# Reading the interface between a minibinder and V-type ATP synthase subunit F

The starting design is a helical minibinder of 90 residues that lays its second helix across a largely hydrophobic face of bacterial V-type ATP synthase subunit F, with its first and third helices adding support. All structures and all shifts in binding described here come from computation, and none has been checked by experiment.

Target: MNTFDIAIVGPRDAVIGFKALGLRALDVTDSNKAVQALYDLKAETVKGEDGEERPKYAIIFIIESLARAIPENDYRKLAAAALPAIIALPGPSGTTGFGITRLGQIVEKAIGSNILKAT

Starting binder: SAREAVRRLIEERRELRRRLGVRIPREVVEEKVRAFREHMELAIRVAEFVAKYLGVTPEDVDAEILAQAFGGLLTEEEFEELLEEFRRRR

Predicted starting complex, target first:
Amino acid sequence: MNTFDIAIVGPRDAVIGFKALGLRALDVTDSNKAVQALYDLKAETVKGEDGEERPKYAIIFIIESLARAIPENDYRKLAAAALPAIIALPGPSGTTGFGITRLGQIVEKAIGSNILKAT
Amino acid sequence: SAREAVRRLIEERRELRRRLGVRIPREVVEEKVRAFREHMELAIRVAEFVAKYLGVTPEDVDAEILAQAFGGLLTEEEFEELLEEFRRRR
């Protein structure tokens, strides 16, 4: 039985550790190449049990600095289907932006609660 | 409260989808949840890796991942169920 895969798109230093976890890592630093990589991954299919084609990836992570550079129209086309889910993640050096601010906001608000805390 | 913070992120994701013109029927949302559950162990490892370099708990990253993937598409109860599944499988 085939399972979905997970990919990550971003600069080498941001994505190489995810390759060790088993994700398909694409080393991309250019916004035009990032858009192309997302379309290529979205278009990848695998055959299911009865020969039906289905998307290969359930999730495509993208480092948020690249995600920020994606034209809004392309993002809309990429996000139109249920699979794959396109999720922006902050990178290891990422102190600049959207994702870190959002995660920081979630963490700050959750500090007074058990819902998002493990320890 | 943390529930309010998660709810606010979910609302922001819903607004983003509205602004981008993305509409996902309920049956398609259910297919997306099923597919996500099939890869939950790998998503957990991703959350742990991200949490490590950000200095936050993996559960905080779980919530961000789910909010981006499903914000505004799931009821609060469904969202909480997925979060609890992350904890259970971790």
């Amino acid at each position: 039985m085939n399972t979905f895969d997970i990919a990550i798109v971003g600069p080498r230093d941001a994505v190489i550790g995810f390759k060790a976890l088993g994700l398909r890592a694409l080393d991309v630093t250019d916004s035009n190449k990032a858009v192309q990589a997302l379309y290529d991954l979205k278009a990848e299919t695998v055959k299911g049990e009865d020969g039906e084609e289905r998307p290969k990836y359930a999730i495509i992570f993208i480092i948020e600095s690249l995600a920020r550079a994606i034209p809004e129209n392309d993002y809309r086309k990429l996000a139109a289907a249920a699979l794959p889910a396109i999720i922006a993640l902050p990178g290891p050096s990422g102190t600049t932006g959207f994702g870190i601010t959002r995660l920081g906001q979630i963490v700050e608000k959750a500090i007074g609660s058990n819902i998002l805390k493990a320890t | 409260s943390a529930r309010e913070a998660v709810r606010r992120l979910i609302e922001e994701r819903r607004e983003l989808r509205r602004r981008l013109g993305v509409r996902i029927p309920r049956e398609v949302v259910e297919e997306k949840v099923r597919a996500f559950r099939e890869h939950m162990e790998l998503a957990i490892r991703v959350a742990e890796f991200v949490a490590k370099y950000l200095g936050v708990t993996p559960e905080d990253v779980d919530a961000e991942i789910l909010a981006q993937a499903f914000g505004g598409l799931l009821t609060e109860e469904e969202f909480e169920e997925l979060l609890e599944e992350f904890r259970r499988r971790r």

Along the binder's second helix, Phe36, His39 and Leu42 meet the target around Phe4, Ile6 and Ile59, while Val46, Phe49, Val50 and Tyr53 gather around target Phe18. Every mutation is in the binder, and each variant is built on the best design so far and compared with it.

## L9V/G21Y

Binder Leu9, in the first helix, rests against target Arg102, while loop residue Gly21 has no steady partner. What happens when they become valine and tyrosine?

Predicted binding is much weaker, and the binder cannot be placed reliably. Valine favors helices less than leucine, and the loop may need glycine's flexibility, so either mutation could be responsible.

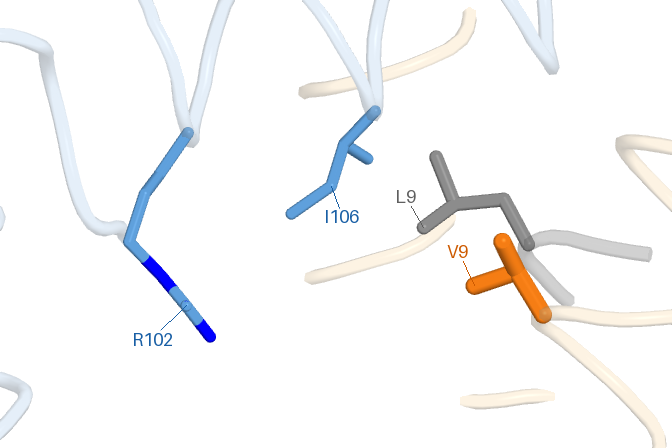
L9V beside target Arg102 and Ile106, with the old side chain gray, the new one orange and target residues blue. Dashes in these pictures mark polar contacts in a single prediction; the text counts only contacts that most of the models share.

## A5R/L20D

In the binder's first helix, Ala5 makes no lasting contact and Leu20 lies against target Arg76. How do arginine and aspartate fare in their places?

They give far weaker predicted binding, with no dependable pose. Aspartate might seem a natural partner for Arg76, but it offers little of leucine's nonpolar surface. That loss is a plausible cause, though Arg5 may contribute.

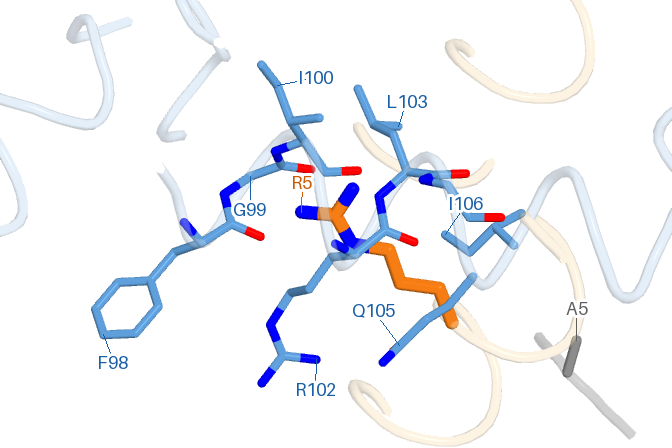
A5R near target Arg102, Leu103 and Ile106, with the variant laid onto the earlier pose.

## L42Y

Binder Leu42, in the second helix, touches target Ile6 and Leu23. What does a tyrosine do here?

It weakens predicted binding greatly and leaves the pose uncertain. A long, rigid ring probably does not fit the space beside these aliphatic side chains.

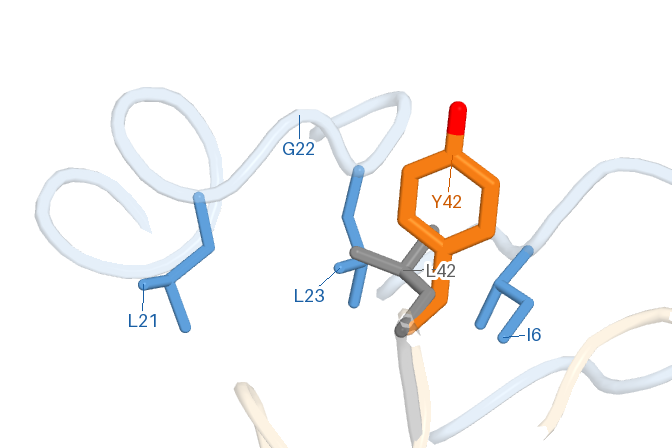
L42Y overlaid on the earlier pose, beside target Ile6, Leu21 and Leu23.

## V46A

One turn along, binder Val46 sits among target Phe18, Leu23 and Phe61. Does trimming it to alanine matter?

Yes, predicted binding is weaker. No trustworthy pose emerges, but removing two methyl groups likely leaves this hydrophobic hollow underfilled.

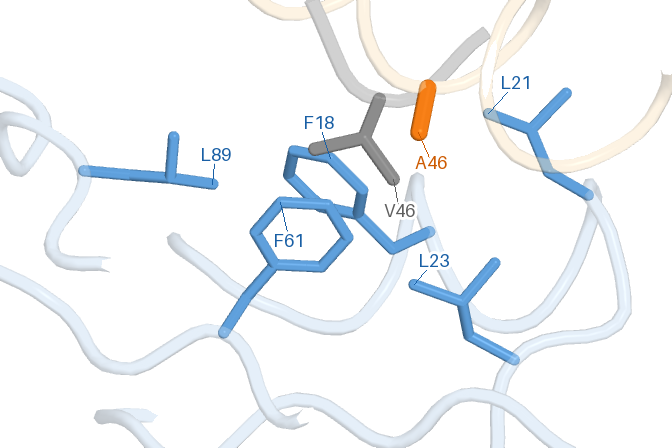
V46A among target Phe18, Leu23 and Phe61.

## Q68I

Gln68, in the binder's third helix, leans on target Ile87 and hydrogen bonds to the backbone of Ala88. How does isoleucine compare?

Binding is predicted to be much weaker, with no settled placement. Isoleucine's side chain cannot form that hydrogen bond, which may help anchor the helix to the target strand.

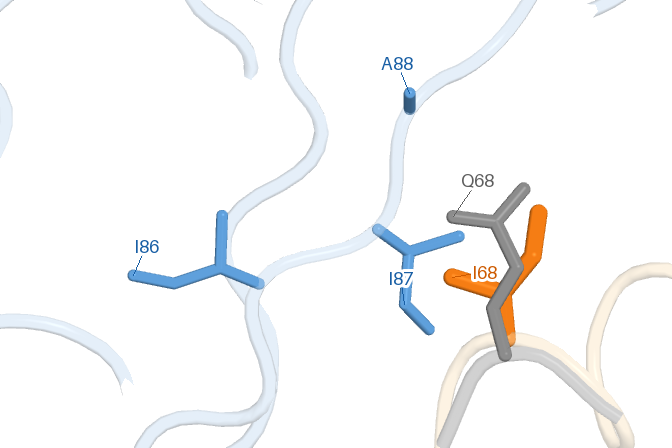
Q68I overlaid on the earlier pose, next to target Ile86, Ile87 and Ala88.

## V28E

Binder Val28, early in the second helix, only grazes target Ala82. What comes of putting glutamate there?

Predicted binding becomes much stronger, and this variant replaces the start as the best design so far. Glu28 merely brushes target Ala81 and Ala82, while binder Glu31 gains contact with target Leu83. These contacts hardly explain so large a change. Perhaps a mostly exposed helical site suits glutamate better than a branched, nonpolar valine.

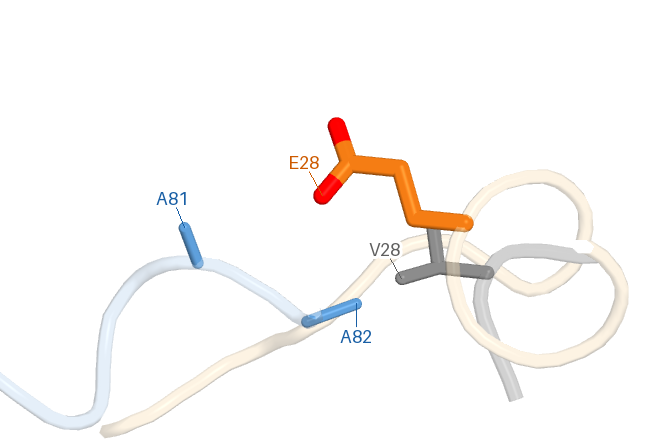
V28E beside target Ala81 and Ala82.

## F49L

Phe49, in the binder's second helix, covers target Gly17, Phe18 and Leu21. What changes with leucine?

The result is weaker predicted binding. Leu49 keeps the same partners, but binder Tyr53 loses its hydrogen bond to target Pro90 and its contact with Gly91. The phenylalanine ring may help position the tyrosine a turn away.

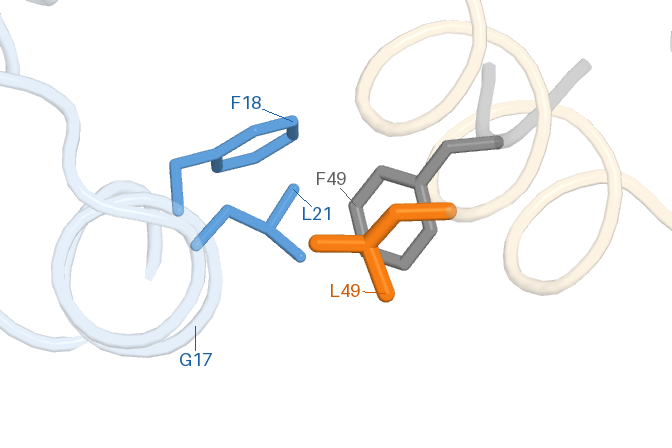
F49L against target Gly17, Phe18 and Leu21.

## A5L/E28A

Binder Ala5 has no regular partner, and Glu28 skims target Ala81 and Ala82. Where do leucine and alanine, respectively, take the design?

Predicted binding stays about the same, and the pair is not kept. Leu5 reaches target Ile106, and Ala28 lightly touches Ala82. The earlier gain may therefore owe more to removing valine than to adding charge, although Leu5 could be masking a loss.

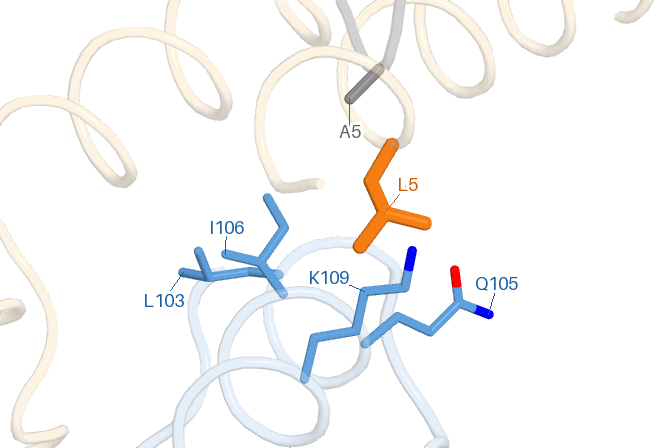
A5L near target Leu103, Ile106 and Lys109.

## E38I/L42F

In the second helix, binder Glu38 now meets target Asn2, and Leu42 meets target Ile6, Leu21 and Leu23. What if they become isoleucine and phenylalanine?

Much weaker binding is predicted, and the binder shifts. Ile38 scarcely reaches Asn2, and Phe42 loses Leu23. Binder Val50 picks up target Pro90, but both it and Tyr53 leave target Phe18, and binder Phe49 leaves target Leu21. Together with L42Y, this suggests that a ring at position 42 displaces the helix, though Ile38 may share the blame.

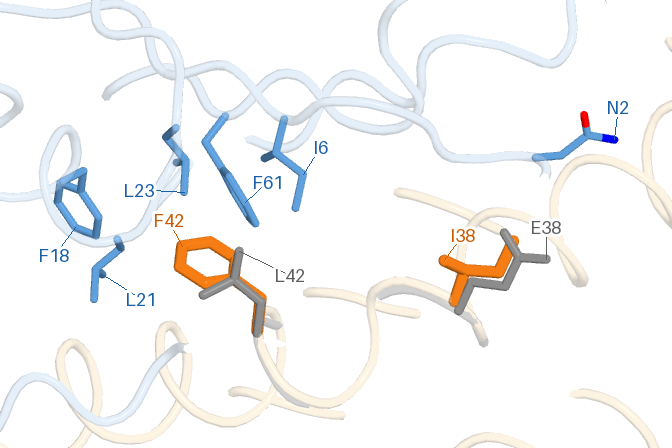
E38I/L42F near target Asn2, Ile6, Leu21 and Leu23, with the old binder laid onto the new pose.

## V50Y

Val50, in the binder's second helix, nestles against target Phe18 and Leu89. How does the site respond to tyrosine?

Predicted binding is far weaker. Tyr50 keeps both partners and hydrogen bonds to the backbone of target Pro90, but binder Tyr53 loses its own bond to Pro90 and its contact with Phe18. The two tyrosines appear to compete, so a new contact comes at a neighbor's expense.

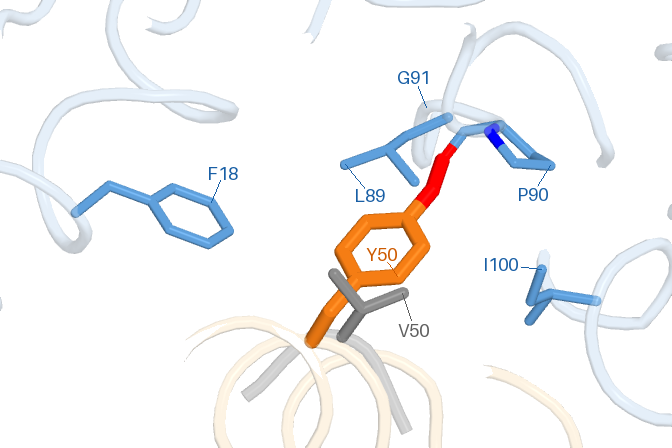
V50Y among target Phe18, Leu89 and Pro90.

## Y53V

Binder Tyr53 spans target Phe18, Pro90, Gly91 and Pro92, and hydrogen bonds to the Pro90 backbone. What follows from swapping it for valine?

The swap makes predicted binding much weaker. Val53 retains only Pro92, the pose moves, and binder Val50 comes against Pro90. Tyrosine's reach and hydroxyl group probably secure this end of the helix.

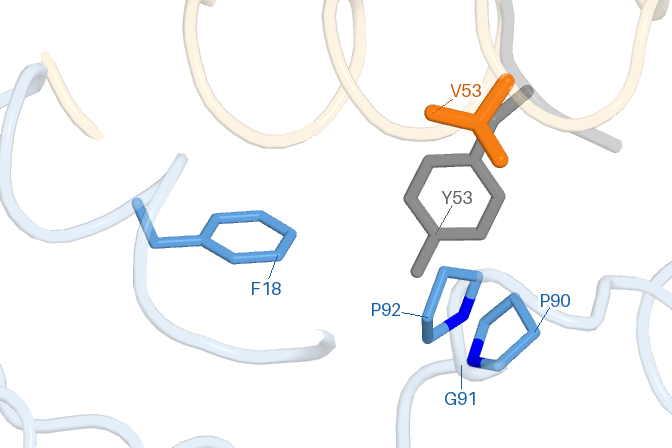
Y53V beside target Phe18, Pro90, Gly91 and Pro92.

## L20N/A69V

Binder Leu20 now lies against target Glu72, Tyr75 and Arg76, while Ala69 in the third helix just reaches target Ala85 and Ile87. How do asparagine and valine perform there?

Predicted binding turns out far weaker, and no clear pose is found. Both variants with a polar residue at position 20 fare badly, which hints at a need for nonpolar packing, but neither isolates it. Val69 might also crowd the target strand.

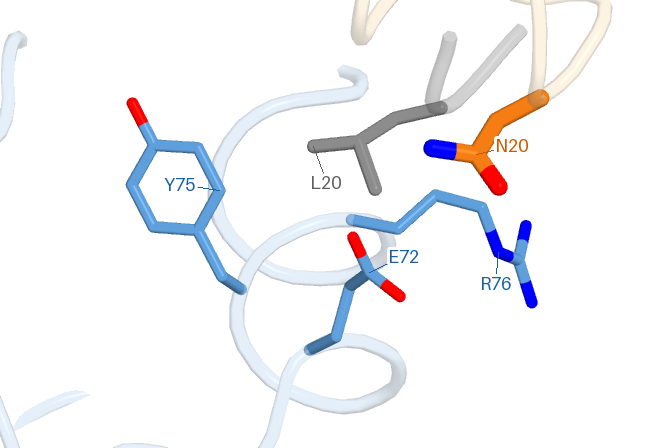
L20N near target Glu72, Tyr75 and Arg76, with the variant laid onto the earlier pose.

## Q68F

Binder Gln68 contacts target Ile87 and Ala88, hydrogen bonding to the latter's backbone. What does phenylalanine bring?

It brings much weaker predicted binding and an unreliable pose. Since isoleucine behaves similarly despite its different shape, the missing hydrogen bond is the likely common cause.

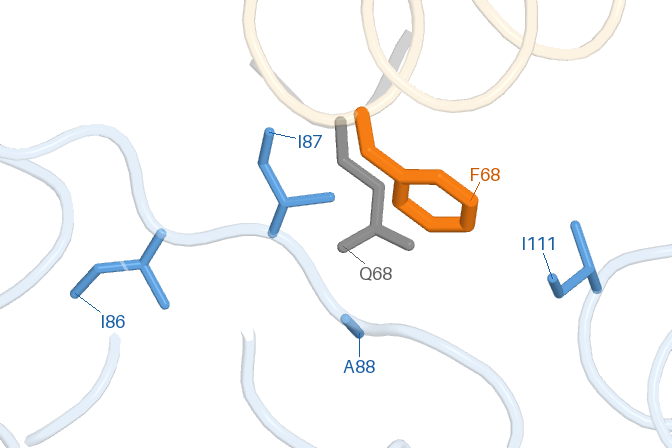
Q68F beside target Ile86, Ile87, Ala88 and Ile111.

## V22W/L54V

Binder Val22, in the loop, brushes target Arg76, Ala79 and Ala80, and Leu54, late in the second helix, rests on target Pro90. What is the effect of tryptophan at the first and valine at the second?

Together they make predicted binding weaker. Trp22 presses against target Tyr75, Arg76, Ala79 and Ala80 and hydrogen bonds to the Arg76 backbone, while Val54 keeps Pro90. The pose shifts, however. The bulky ring may disturb the overall fit, or the shorter valine may cost more than tryptophan adds.

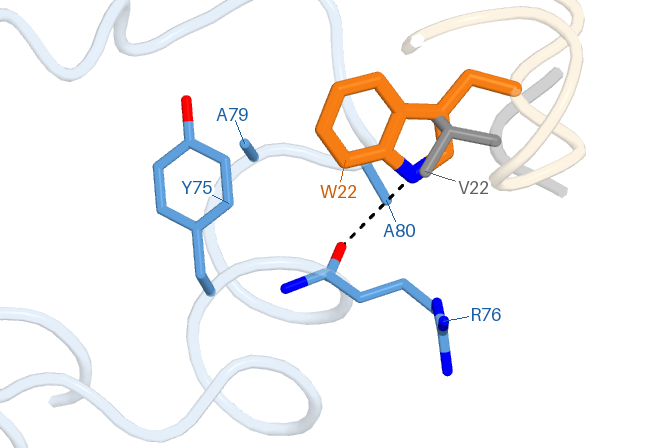
V22W against target Tyr75, Arg76, Ala79 and Ala80.

## A43L

Ala43, midway along the binder's second helix, has no consistent contact with the target. Does leucine make a difference?

It does: predicted binding is stronger, and A43L joins V28E in the best design so far. Leu43 reaches target Ile59 and Phe61, apparently filling hydrophobic space that alanine is too short to occupy.

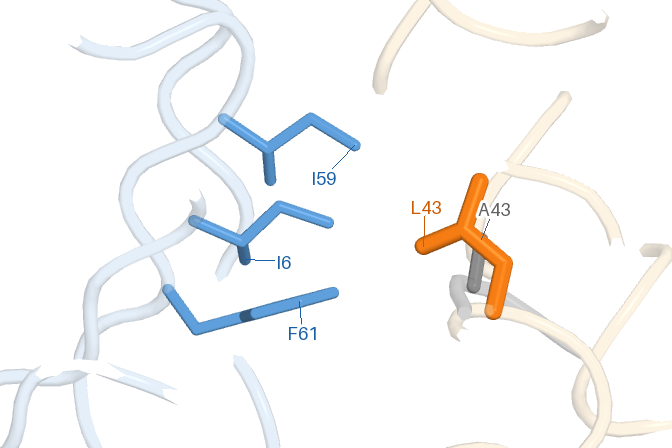
A43L facing target Ile6, Ile59 and Phe61.

## V22I/H39L

Binder Val22 lightly touches target Arg76, Ala79 and Ala80. Binder His39 sits on target Phe4 and Ile6 and hydrogen bonds to the Phe4 backbone. What happens with isoleucine and leucine, respectively?

Stronger binding is predicted, and both mutations are carried forward. Ile22 settles on Arg76 and Ala79, and Leu39 contacts target Asn2, Phe4 and Ile6. Binder Glu38 gains a hydrogen bond to target Thr3, while binder Leu42 and Ile65 lose target Leu21 and Ile87, respectively. Better nonpolar packing may outweigh histidine's lost bond, but neither mutation can be credited alone.

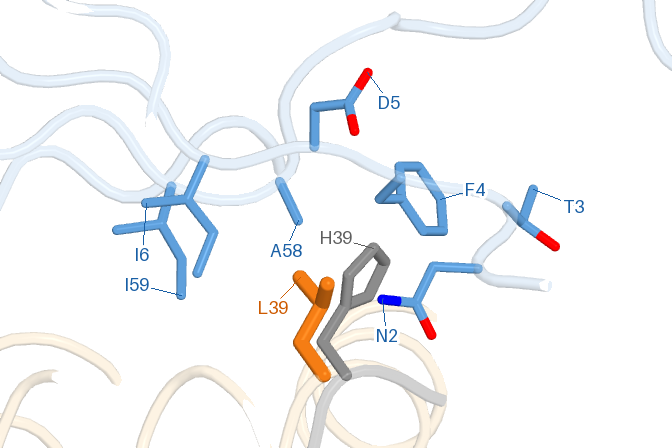
H39L near target Asn2, Thr3, Phe4 and Ile6.

## L42K

Binder Leu42 still lies against target Ile6 and Leu23. How does lysine fare there?

Predicted binding is essentially unchanged, so leucine stays. Lys42 keeps both partners and hydrogen bonds to the backbone of target Gly22. Binder Arg8 gains target Ile106, but binder Glu38 loses its bond to target Thr3, and binder Val46 and Tyr53 lose target Phe18. Lysine's flexible hydrocarbon stem can probably stand in for leucine where rigid rings cannot, with gains and losses roughly cancelling.

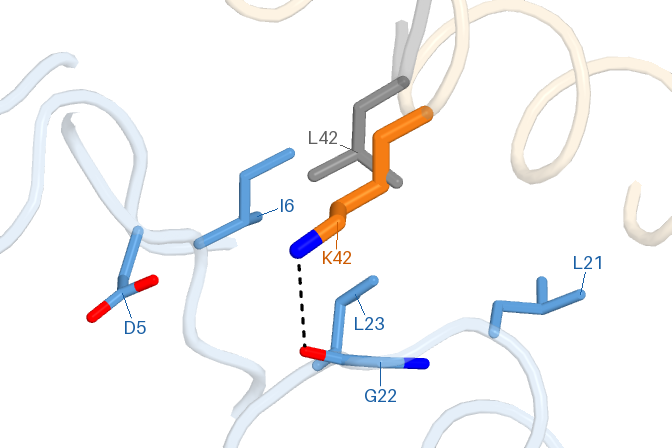
L42K beside target Ile6, Gly22 and Leu23.

## V22I/V28E/H39L/A43L

The best design overall carries these four mutations. Its predicted binding is much stronger than that of the start, and its interface is modelled with confidence.

Final binder: SAREAVRRLIEERRELRRRLGIRIPREEVEEKVRAFRELMELLIRVAEFVAKYLGVTPEDVDAEILAQAFGGLLTEEEFEELLEEFRRRR

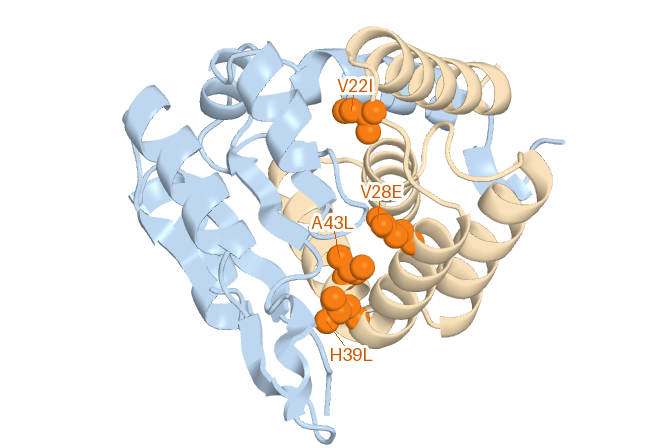
The final complex, with the target pale blue, the binder pale orange and side chains that differ from the start as orange spheres.

## What this target wants from a binder

The predictions favor a helix with a closely fitted hydrophobic face. Leucines at binder positions 39, 42 and 43 cover the target patch around Phe4, Ile6, Ile59 and Phe61. Valines at 46 and 50 and phenylalanine at 49 surround target Phe18, and tyrosine at 53 links that patch to the target's Pro90 loop.

Binder Tyr53 and Gln68 both hydrogen bond to target backbone, and the predictions favor keeping both. At the edge, they lean toward aliphatic side chains at 20 and 22, though the evidence comes from paired mutations, and they prefer glutamate, or perhaps alanine, to valine at 28.

The predictions argue against aromatic rings at 42, where lysine is tolerated, and against tyrosine at 50, smaller side chains at 46, 49 or 53, and hydrophobic replacements at 68. Added bulk seems to pay where it fills vacant space without dislodging the binder's existing anchors.